# Design review: a nanobody against an Acidobacteriota periplasmic binding protein domain-containing protein

Target sequence: MICRMKRLRVVVSLITQDNDFQVEQAAAAEDAARKLGVDVEILYADSDSIQQSQQVLSFVKAKPESRPDGIILEPVGGPALPQVARAAVAENIAWVVLNRDIGYVKELRNKFSAPFFL

Starting nanobody (VHH): QVQLQESGGGTVQPGGSLKLSCSAAPEIIRSSYTIGWFRQAPGQEREFVAGIYWDVGFTYYADSVKGRFTISRDNAMNAVYLQMNSVKAEDTAVYYCAARPVFRQSTSAEYYDYWGQGTQVTVSS

Structure prediction before any mutation:
């Protein structure tokens, strides 16, 4: 009998789901999660930086059963949510920021450095 | 025994409104689940419509219903609602309430652990 092990859980916060680059980015995140054995949840900020901050902070402050082990953020605006990042680090949640280029998500994942180095 | 139960289906004219309800068992509410709606038209596969993260309260939608449908929750009643506005003939389907664990990202029906029995929505002119 194989005991079920708890897998790492990652929130991926993306800008939108409304264009081809964002759809490819989400598909790449799902594919990477499957290959790495990581459980993922993808959030869409609908290009609203306040909504993105609220969504991500809500997961950082969630009860332990709902809290991620890591957050990968594609920021809507310029600063990458520094107050939320501080809150995440205080809860031992890994914090990774992505650039806006969808191609760079795939390249960084493929460099063997893992998707959490940005 | 019954984990999710839908109600509120019926016939509505194009451009009209209809509100669906889904009652969720306490064990689904106590877990880290997202609860949502799928629909299935005759001869087609079940397609995702909308979901809500129970613990944090945020919602997400399929492109085909964004701006027309609103999903919400009532924590006291352990209920999830789908407010359907500006309905179109293409919205005619059996609507299912469904639940999956958070961090099992997918809108594919196979990732959902719990399903209601379905409620028919018919948009007729």
């Amino acid at each position: 009998m194989i005991c079920r092990m708890k897998r790492l859980r990652v929130v991926v916060s993306l800008i939108t789901q409304d264009n081809d680059f964002q759809v490819e980015q989400a598909a790449a995140a799902e594919d990477a999660a499957r290959k790495l054995g990581v459980d993922v949840e993808i959030l869409y900020a609908d290009s609203d930086s306040i909504q993105q901050s609220q969504q991500v902070l809500s997961f950082v402050k969630a009860k332990p059963e709902s809290r991620p082990d890591g957050i990968i953020l594609e920021p809507v605006g310029g600063p990458a949510l520094p107050q939320v990042a501080r809150a995440a680090v205080a809860e031992n949640i890994a914090w990774v920021v992505l650039n806006r280029d969808i191609g760079y998500v795939k390249e960084l994942r493929n460099k063997f450095s893992a998707p959490f180095f940005l | 025994q019954v984990q999710l139960q839908e109600s509120g289906g019926g016939t509505v004219q194009p451009g009209g409104s209809l509100k669906l309800s889904c009652s969720a068992a306490p064990e689904i509410i106590r877990s880290s689940y997202t609860i949502g709606w799928f629909r299935q038209a005759p001869g087609q596969e079940r397609e995702f419509v909308a979901g809500i993260y129970w613990d944090v309260g945020f919602t997400y939608y399929a492109d085909s219903v964004k701006g027309r449908f609103t999903i919400s929750r009532d924590n006291a009643m352990n209920a999830v609602y789908l407010q359907m506005n500006s309905v179109k003939a293409e919205d005619t389907a059996v609507y299912y309430c469904a639940a999956r664990p958070v961090f099992r990202q997918s809108t594919s029906a196979e990732y959902y652990d719990y399903w209601g029995q379905g409620t028919q929505v018919t948009v007729s002119s």

The site centred on the target strand from Asp39 to Leu43, with Glu41 in the middle. Around it lay a second strand (Arg9 to Val11), a helix carrying Gln55, Ser58 and Phe59, and a loop from Ala62 to Pro68. The nanobody approached mainly through CDR2 and CDR3. Its residues are numbered sequentially, not by an antibody scheme.

All structures and effects here came from computation, not experiment. Each step applied one or more swaps to the best design so far, called the reference.

## 1. Arg100→Leu

Arg100→Leu, applied to the starting nanobody, yielded a much looser predicted binder. In CDR3, Arg100 had formed a salt bridge with target Glu41. Leucine cannot pair with a carboxylate, which may explain why the variant had no reliable modelled position on the target. Arginine stayed.

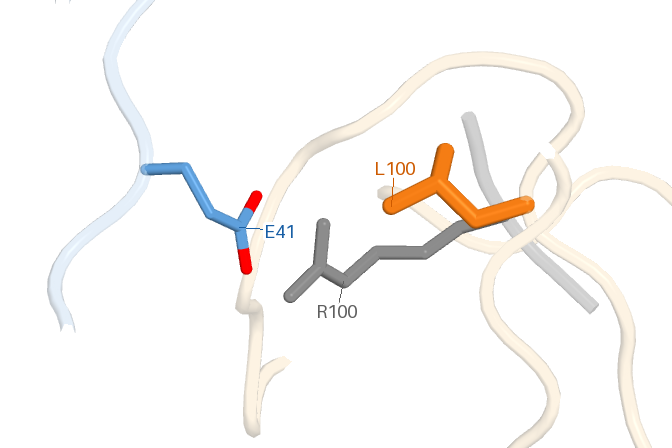
Arg100→Leu overlaid on the earlier pose, with the old side chain in gray, the new one in orange and target Glu41 in blue. Here and below, any dashes link polar atoms that lie close in one sampled model; only those that persist from model to model count as bonds in the text.

## 2. Tyr53→Asp

Tyr53→Asp sharply weakened predicted affinity. This CDR2 tyrosine had hydrogen-bonded to target Glu41 and rested against it, Leu43 and Phe59. Aspartate removed the ring and probably set one negative charge against another. No convincing complex emerged, and the swap was dropped.

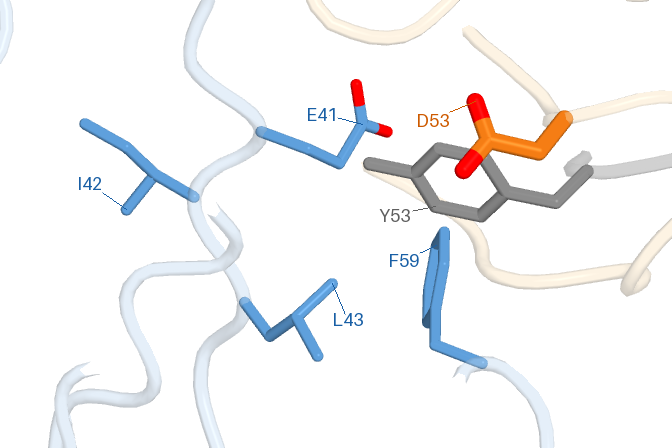
Tyr53→Asp beside target Glu41, Ile42, Leu43 and Phe59.

## 3. Ser32→Gly/Gln105→Ser

Following Ser32→Gly/Gln105→Ser, computed binding was enhanced. In CDR1, Ser32 had contacted target Glu65 and hydrogen-bonded to Ser66, whereas glycine only grazed them. In CDR3, Ser105 preserved the hydrogen bonds to the backbones of target Val40 and Ile42, while trading contact with Glu30 for Glu41.

A shorter side chain may have fitted the strand better, but neither swap was tested alone. Both entered the reference.

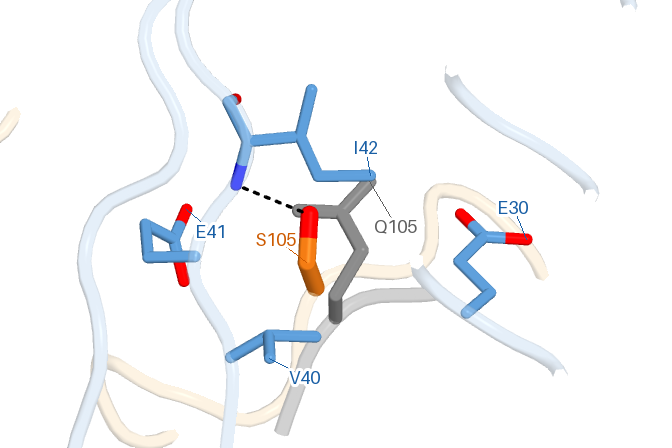
Gln105→Ser with target Glu30, Val40, Glu41 and Ile42.

## 4. Arg30→Lys/Phe103→Asn/Arg104→Ala

Adding Arg30→Lys/Phe103→Asn/Arg104→Ala was predicted to make binding far weaker. Both binder arginines had only skimmed the target. Phe103 in CDR3, however, had nestled among target Arg9 to Val11, Asp39 to Glu41 and Ser66 to Pro68. Losing that ring was the likeliest reason the binding mode became uncertain, although this step could not separate the swaps. None was kept.

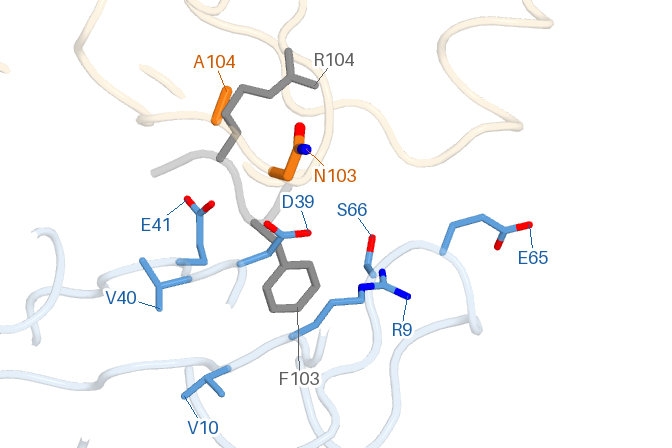
Phe103→Asn/Arg104→Ala overlaid on the earlier pose, near target Arg9, Val10, Asp39 to Glu41, Glu65 and Ser66.

## 5. Tyr53→Lys/Ser105→Thr

With Tyr53→Lys/Ser105→Thr, modelled binding deteriorated greatly. The variant could not be placed with confidence. Lysine might have complemented target Glu41, but it lacked tyrosine's flat surface for Leu43 and Phe59. Threonine also added a branch close to the binder's backbone bond with target Val40. Either could have hurt, and the reference stood.

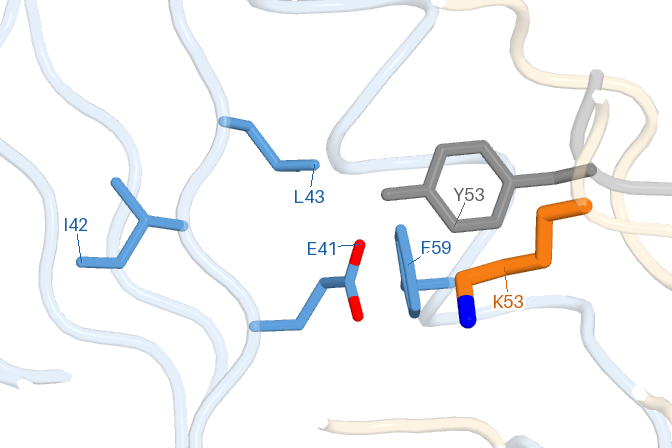
Tyr53→Lys with target Glu41, Ile42, Leu43 and Phe59.

## 6. Asp55→Ser

The Asp55→Ser variant's affinity was estimated to be far below the reference's. At this CDR2 position, serine retained the hydrogen bond to target Ser66 but no longer packed against it, a small change for so large a loss. Charge may have mattered, since Asp55 had formed a salt bridge with target Lys63 in the starting design, though not in the current reference. Aspartate stayed.

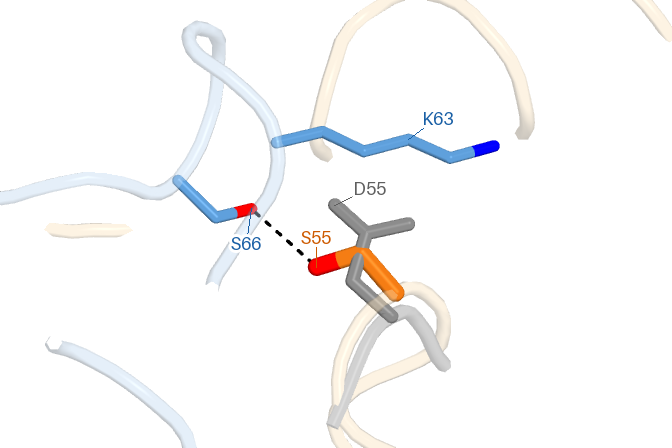
Asp55→Ser beside target Lys63 and Ser66.

## 7. Arg30→Val/Tyr53→Arg

Arg30→Val/Tyr53→Arg yielded a far looser binder in the prediction. No dependable complex was found. Binder Arg30 had merely brushed target Glu65, so suspicion fell on position 53, where a positive charge again seemed a poor substitute for a ring against target Leu43 and Phe59. Both swaps were discarded.

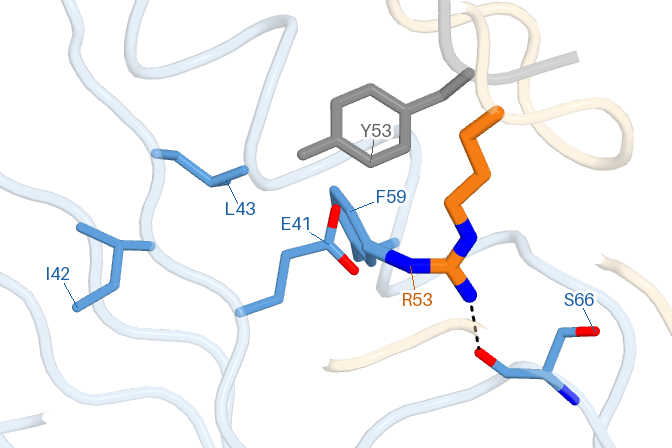
Tyr53→Arg among target Glu41 to Leu43, Phe59 and Ser66.

## 8. Asp55→Asn

Asp55→Asn weakened computed affinity, though less severely than serine had. Asparagine hydrogen-bonded to target Glu65 instead of Ser66. Because it resembles aspartate in shape but is neutral, the result suggested that the negative charge was useful beside this loop. The reference was unchanged.

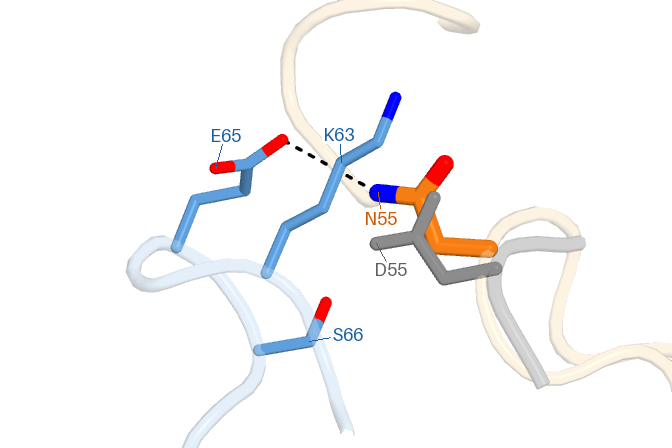
Asp55→Asn with target Lys63, Glu65 and Ser66.

## 9. Tyr53→His/Val102→Glu/Ser105→Arg

Following Tyr53→His/Val102→Glu/Ser105→Arg, predicted binding was greatly reduced. Val102 in CDR3 had lain against target Glu41 and Phe59, so glutamate there risked repulsion. Histidine shrank the binder's ring at 53, and arginine added bulk beside the target strand. With no trustworthy pose and no swap isolated, the cause remained open. All were dropped.

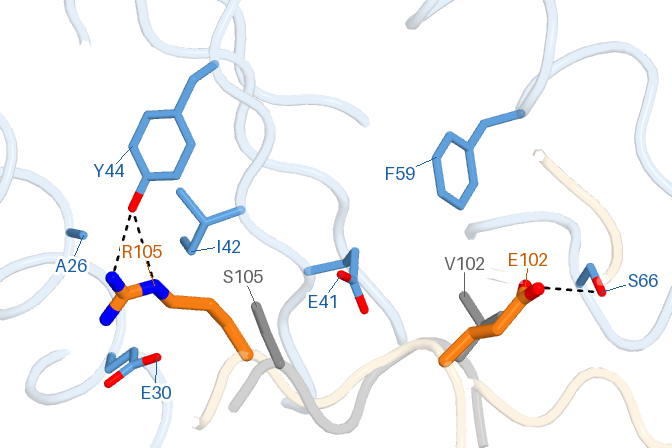
Val102→Glu/Ser105→Arg near target Glu30, Glu41, Ile42 and Phe59.

## 10. Phe58→Ile

Adding Phe58→Ile was expected to make binding tighter. The CDR2 phenylalanine had touched target Leu43, Gln55 and Phe59, whereas isoleucine sat against Gln55 and Ser58. Binder Val56 gained contact with target Ala62, while binder Val102 lost target Phe59. The smaller hydrophobic side chain may have let CDR2 settle better along the helix. This variant became the reference.

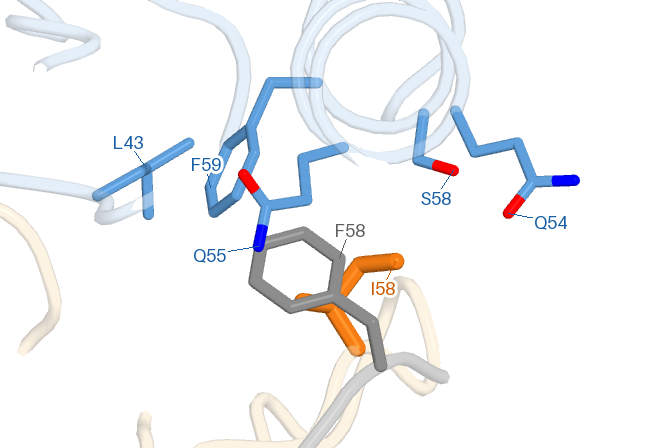
Phe58→Ile with target Leu43, Gln54, Gln55, Ser58 and Phe59.

## 11. Ile58→Ala/Pro101→Arg/Ser105→Gln

For Ile58→Ala/Pro101→Arg/Ser105→Gln, the takeaway was a steep fall in predicted binding. Binder Ala58 hardly reached the helix, and Gln105 lost the backbone bond to target Val40. Neither residue at binder position 101 made lasting contact, while framework Asp63 came near the like-charged target Asp46.

Glutamine had supported the Val40 bond in the starting design, so removing the rigid proline may have reshaped CDR3. The swaps were not retained.

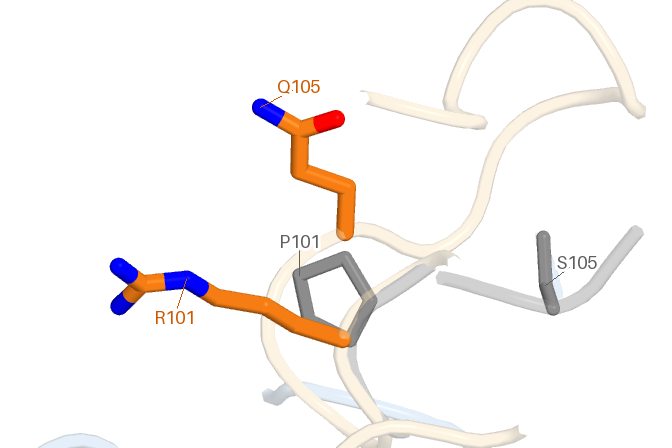
Pro101→Arg/Ser105→Gln, with the old binder overlaid on the new pose and no target residue close enough to draw.

## 12. Ser31→Ala/Val56→Ser/Phe103→Asp

The Ser31→Ala/Val56→Ser/Phe103→Asp variant's estimated affinity was much lower than the reference's. Its placement was unresolved. Binder Ser31 had been marginal, but Val56 had covered target Ser58, Phe59 and Ala62, and Phe103 had sat between the strands and loop. Making both hydrophobic positions polar probably undermined that packing. The reference stood.

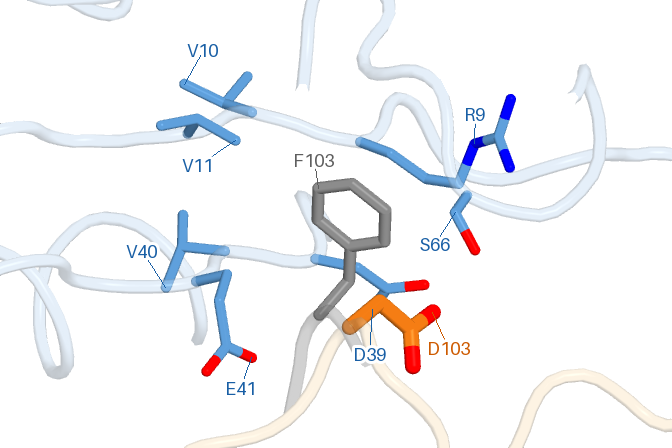
Phe103→Asp overlaid on the earlier pose, among target Arg9 to Val11, Asp39 to Glu41 and Ser66.

## 13. Val102→Asn/Ser105→Leu

Val102→Asn/Ser105→Leu produced a much looser modelled binder. Asn102 exchanged packing against target Glu41 for a hydrogen bond to Ser66. Leu105 reached target Glu30 and Ile42 but gave up the backbone bond to Val40. Binder Ile58 and Phe103 both gained contact with target Phe59, apparently too little to offset a poorer hold on the strand. Neither swap was kept.

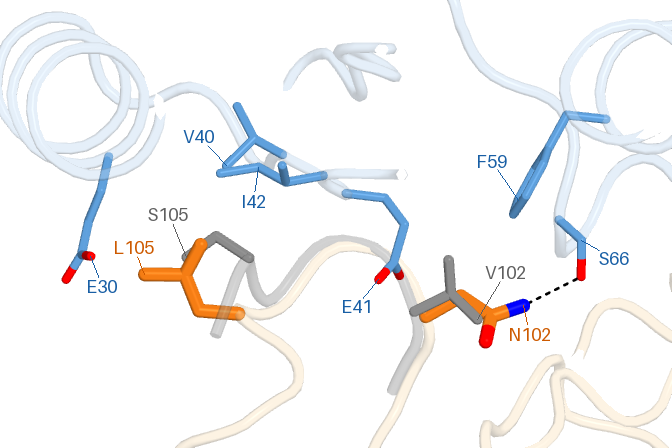
Val102→Asn/Ser105→Leu with target Glu30, Val40 to Ile42, Phe59 and Ser66.

## 14. Ser31→Leu/Phe103→Arg/Ser105→Gly

Ser31→Leu/Phe103→Arg/Ser105→Gly severely weakened predicted affinity. No credible arrangement remained. Arginine at 103 would have brought positive charge toward target Arg9 and the nearby valines, and glycine may have made CDR3 too flexible. Binder Ser31 had only grazed target Glu65. The contributions were inseparable, and the set was dropped.

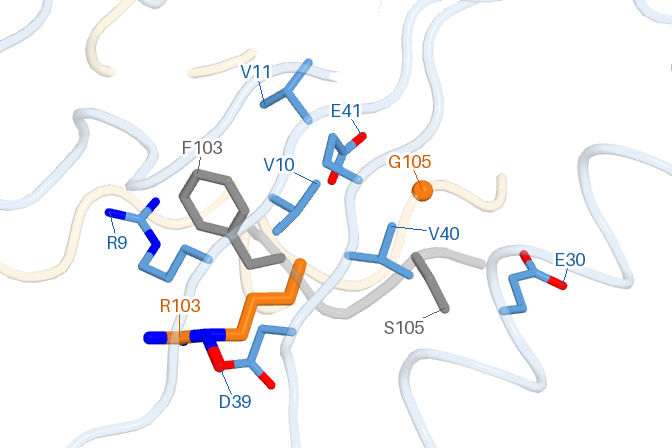
Phe103→Arg/Ser105→Gly near target Arg9 to Val11, Glu30 and Asp39 to Glu41.

## 15. Phe103→Asn

Following Phe103→Asn, computed binding was drastically reduced. This swap from step 4 was enough by itself to leave the complex ill-defined. Asparagine could in principle keep the backbone hydrogen bond to target Glu41, so the loss pointed to the ring's packing across both strands and the loop. Phenylalanine stayed.

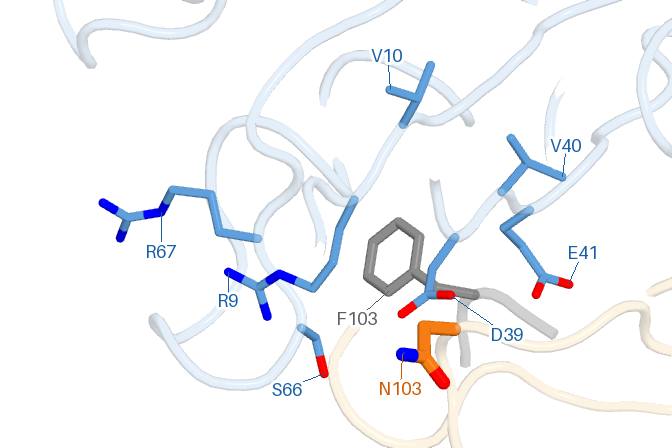
Phe103→Asn overlaid on the earlier pose, with target Arg9, Val10, Asp39 to Glu41, Ser66 and Arg67.

## 16. Ile28→Ser/Ile29→Asp/Arg30→Leu

Adding Ile28→Ser/Ile29→Asp/Arg30→Leu was predicted to tighten binding. None of these CDR1 positions held steady contact before or after. Elsewhere, binder Ser31 gained a hydrogen bond to target Lys63, binder Asp55 packed against that lysine, and binder Ile58 reached target Phe59. The effect seemed indirect, perhaps through loop shape or a more negative charge. All three swaps were carried forward.

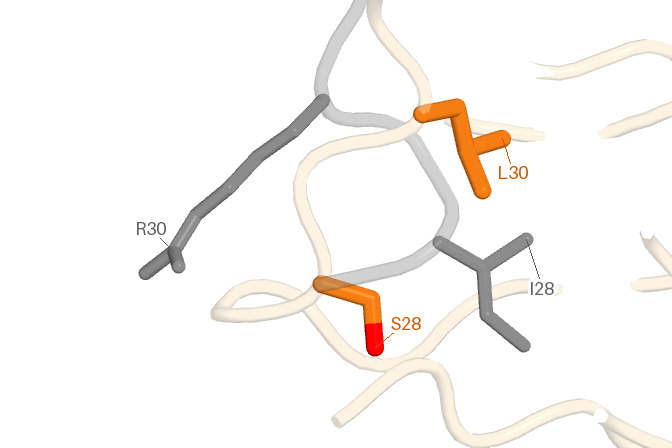
Ile28→Ser/Arg30→Leu, with no target residue near enough to draw.

## The final design

Step 16 gave the best design overall: QVQLQESGGGTVQPGGSLKLSCSAAPESDLSGYTIGWFRQAPGQEREFVAGIYWDVGITYYADSVKGRFTISRDNAMNAVYLQMNSVKAEDTAVYYCAARPVFRSSTSAEYYDYWGQGTQVTVSS

It carried Ile28→Ser/Ile29→Asp/Arg30→Leu/Ser32→Gly/Phe58→Ile/Gln105→Ser, and its predicted binding was far better than the starting nanobody's, with a confidently modelled interface.

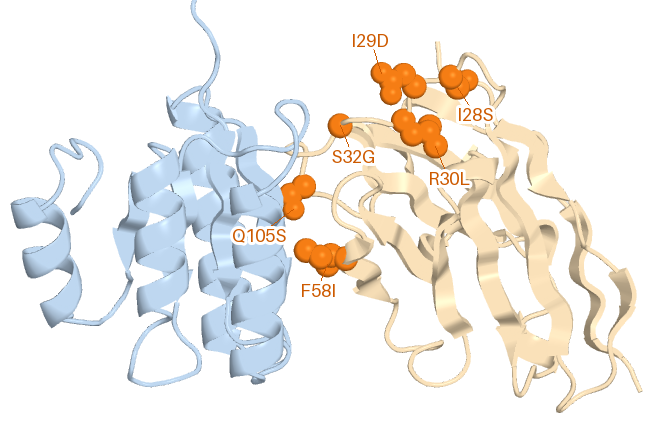
The final complex, with the target in pale blue, the binder in pale orange and side chains that differ from the start as orange spheres.

## What this target wants

The predictions favored a binder that held the target's central strand. Phe103 supplied a large hydrophobic ring, Arg100 a positive partner for target Glu41, and Tyr53 both a hydrogen bond to that glutamate and aromatic packing against target Leu43 and Phe59. The best designs also had a small serine at binder position 105, its backbone paired with target Val40.

Along the helix and loop, they favored aspartate at binder position 55 and isoleucine over phenylalanine at 58. Binder Val56, Pro101 and Val102 looked worth keeping, though they were changed only in combinations. CDR1 offered room for variation.

The changes to avoid, on these predictions, were polar or charged replacements for binder Tyr53 and Phe103, neutral residues at 55 or 100, and CDR3 swaps that gained side-chain contacts at the expense of backbone pairing with the target strand.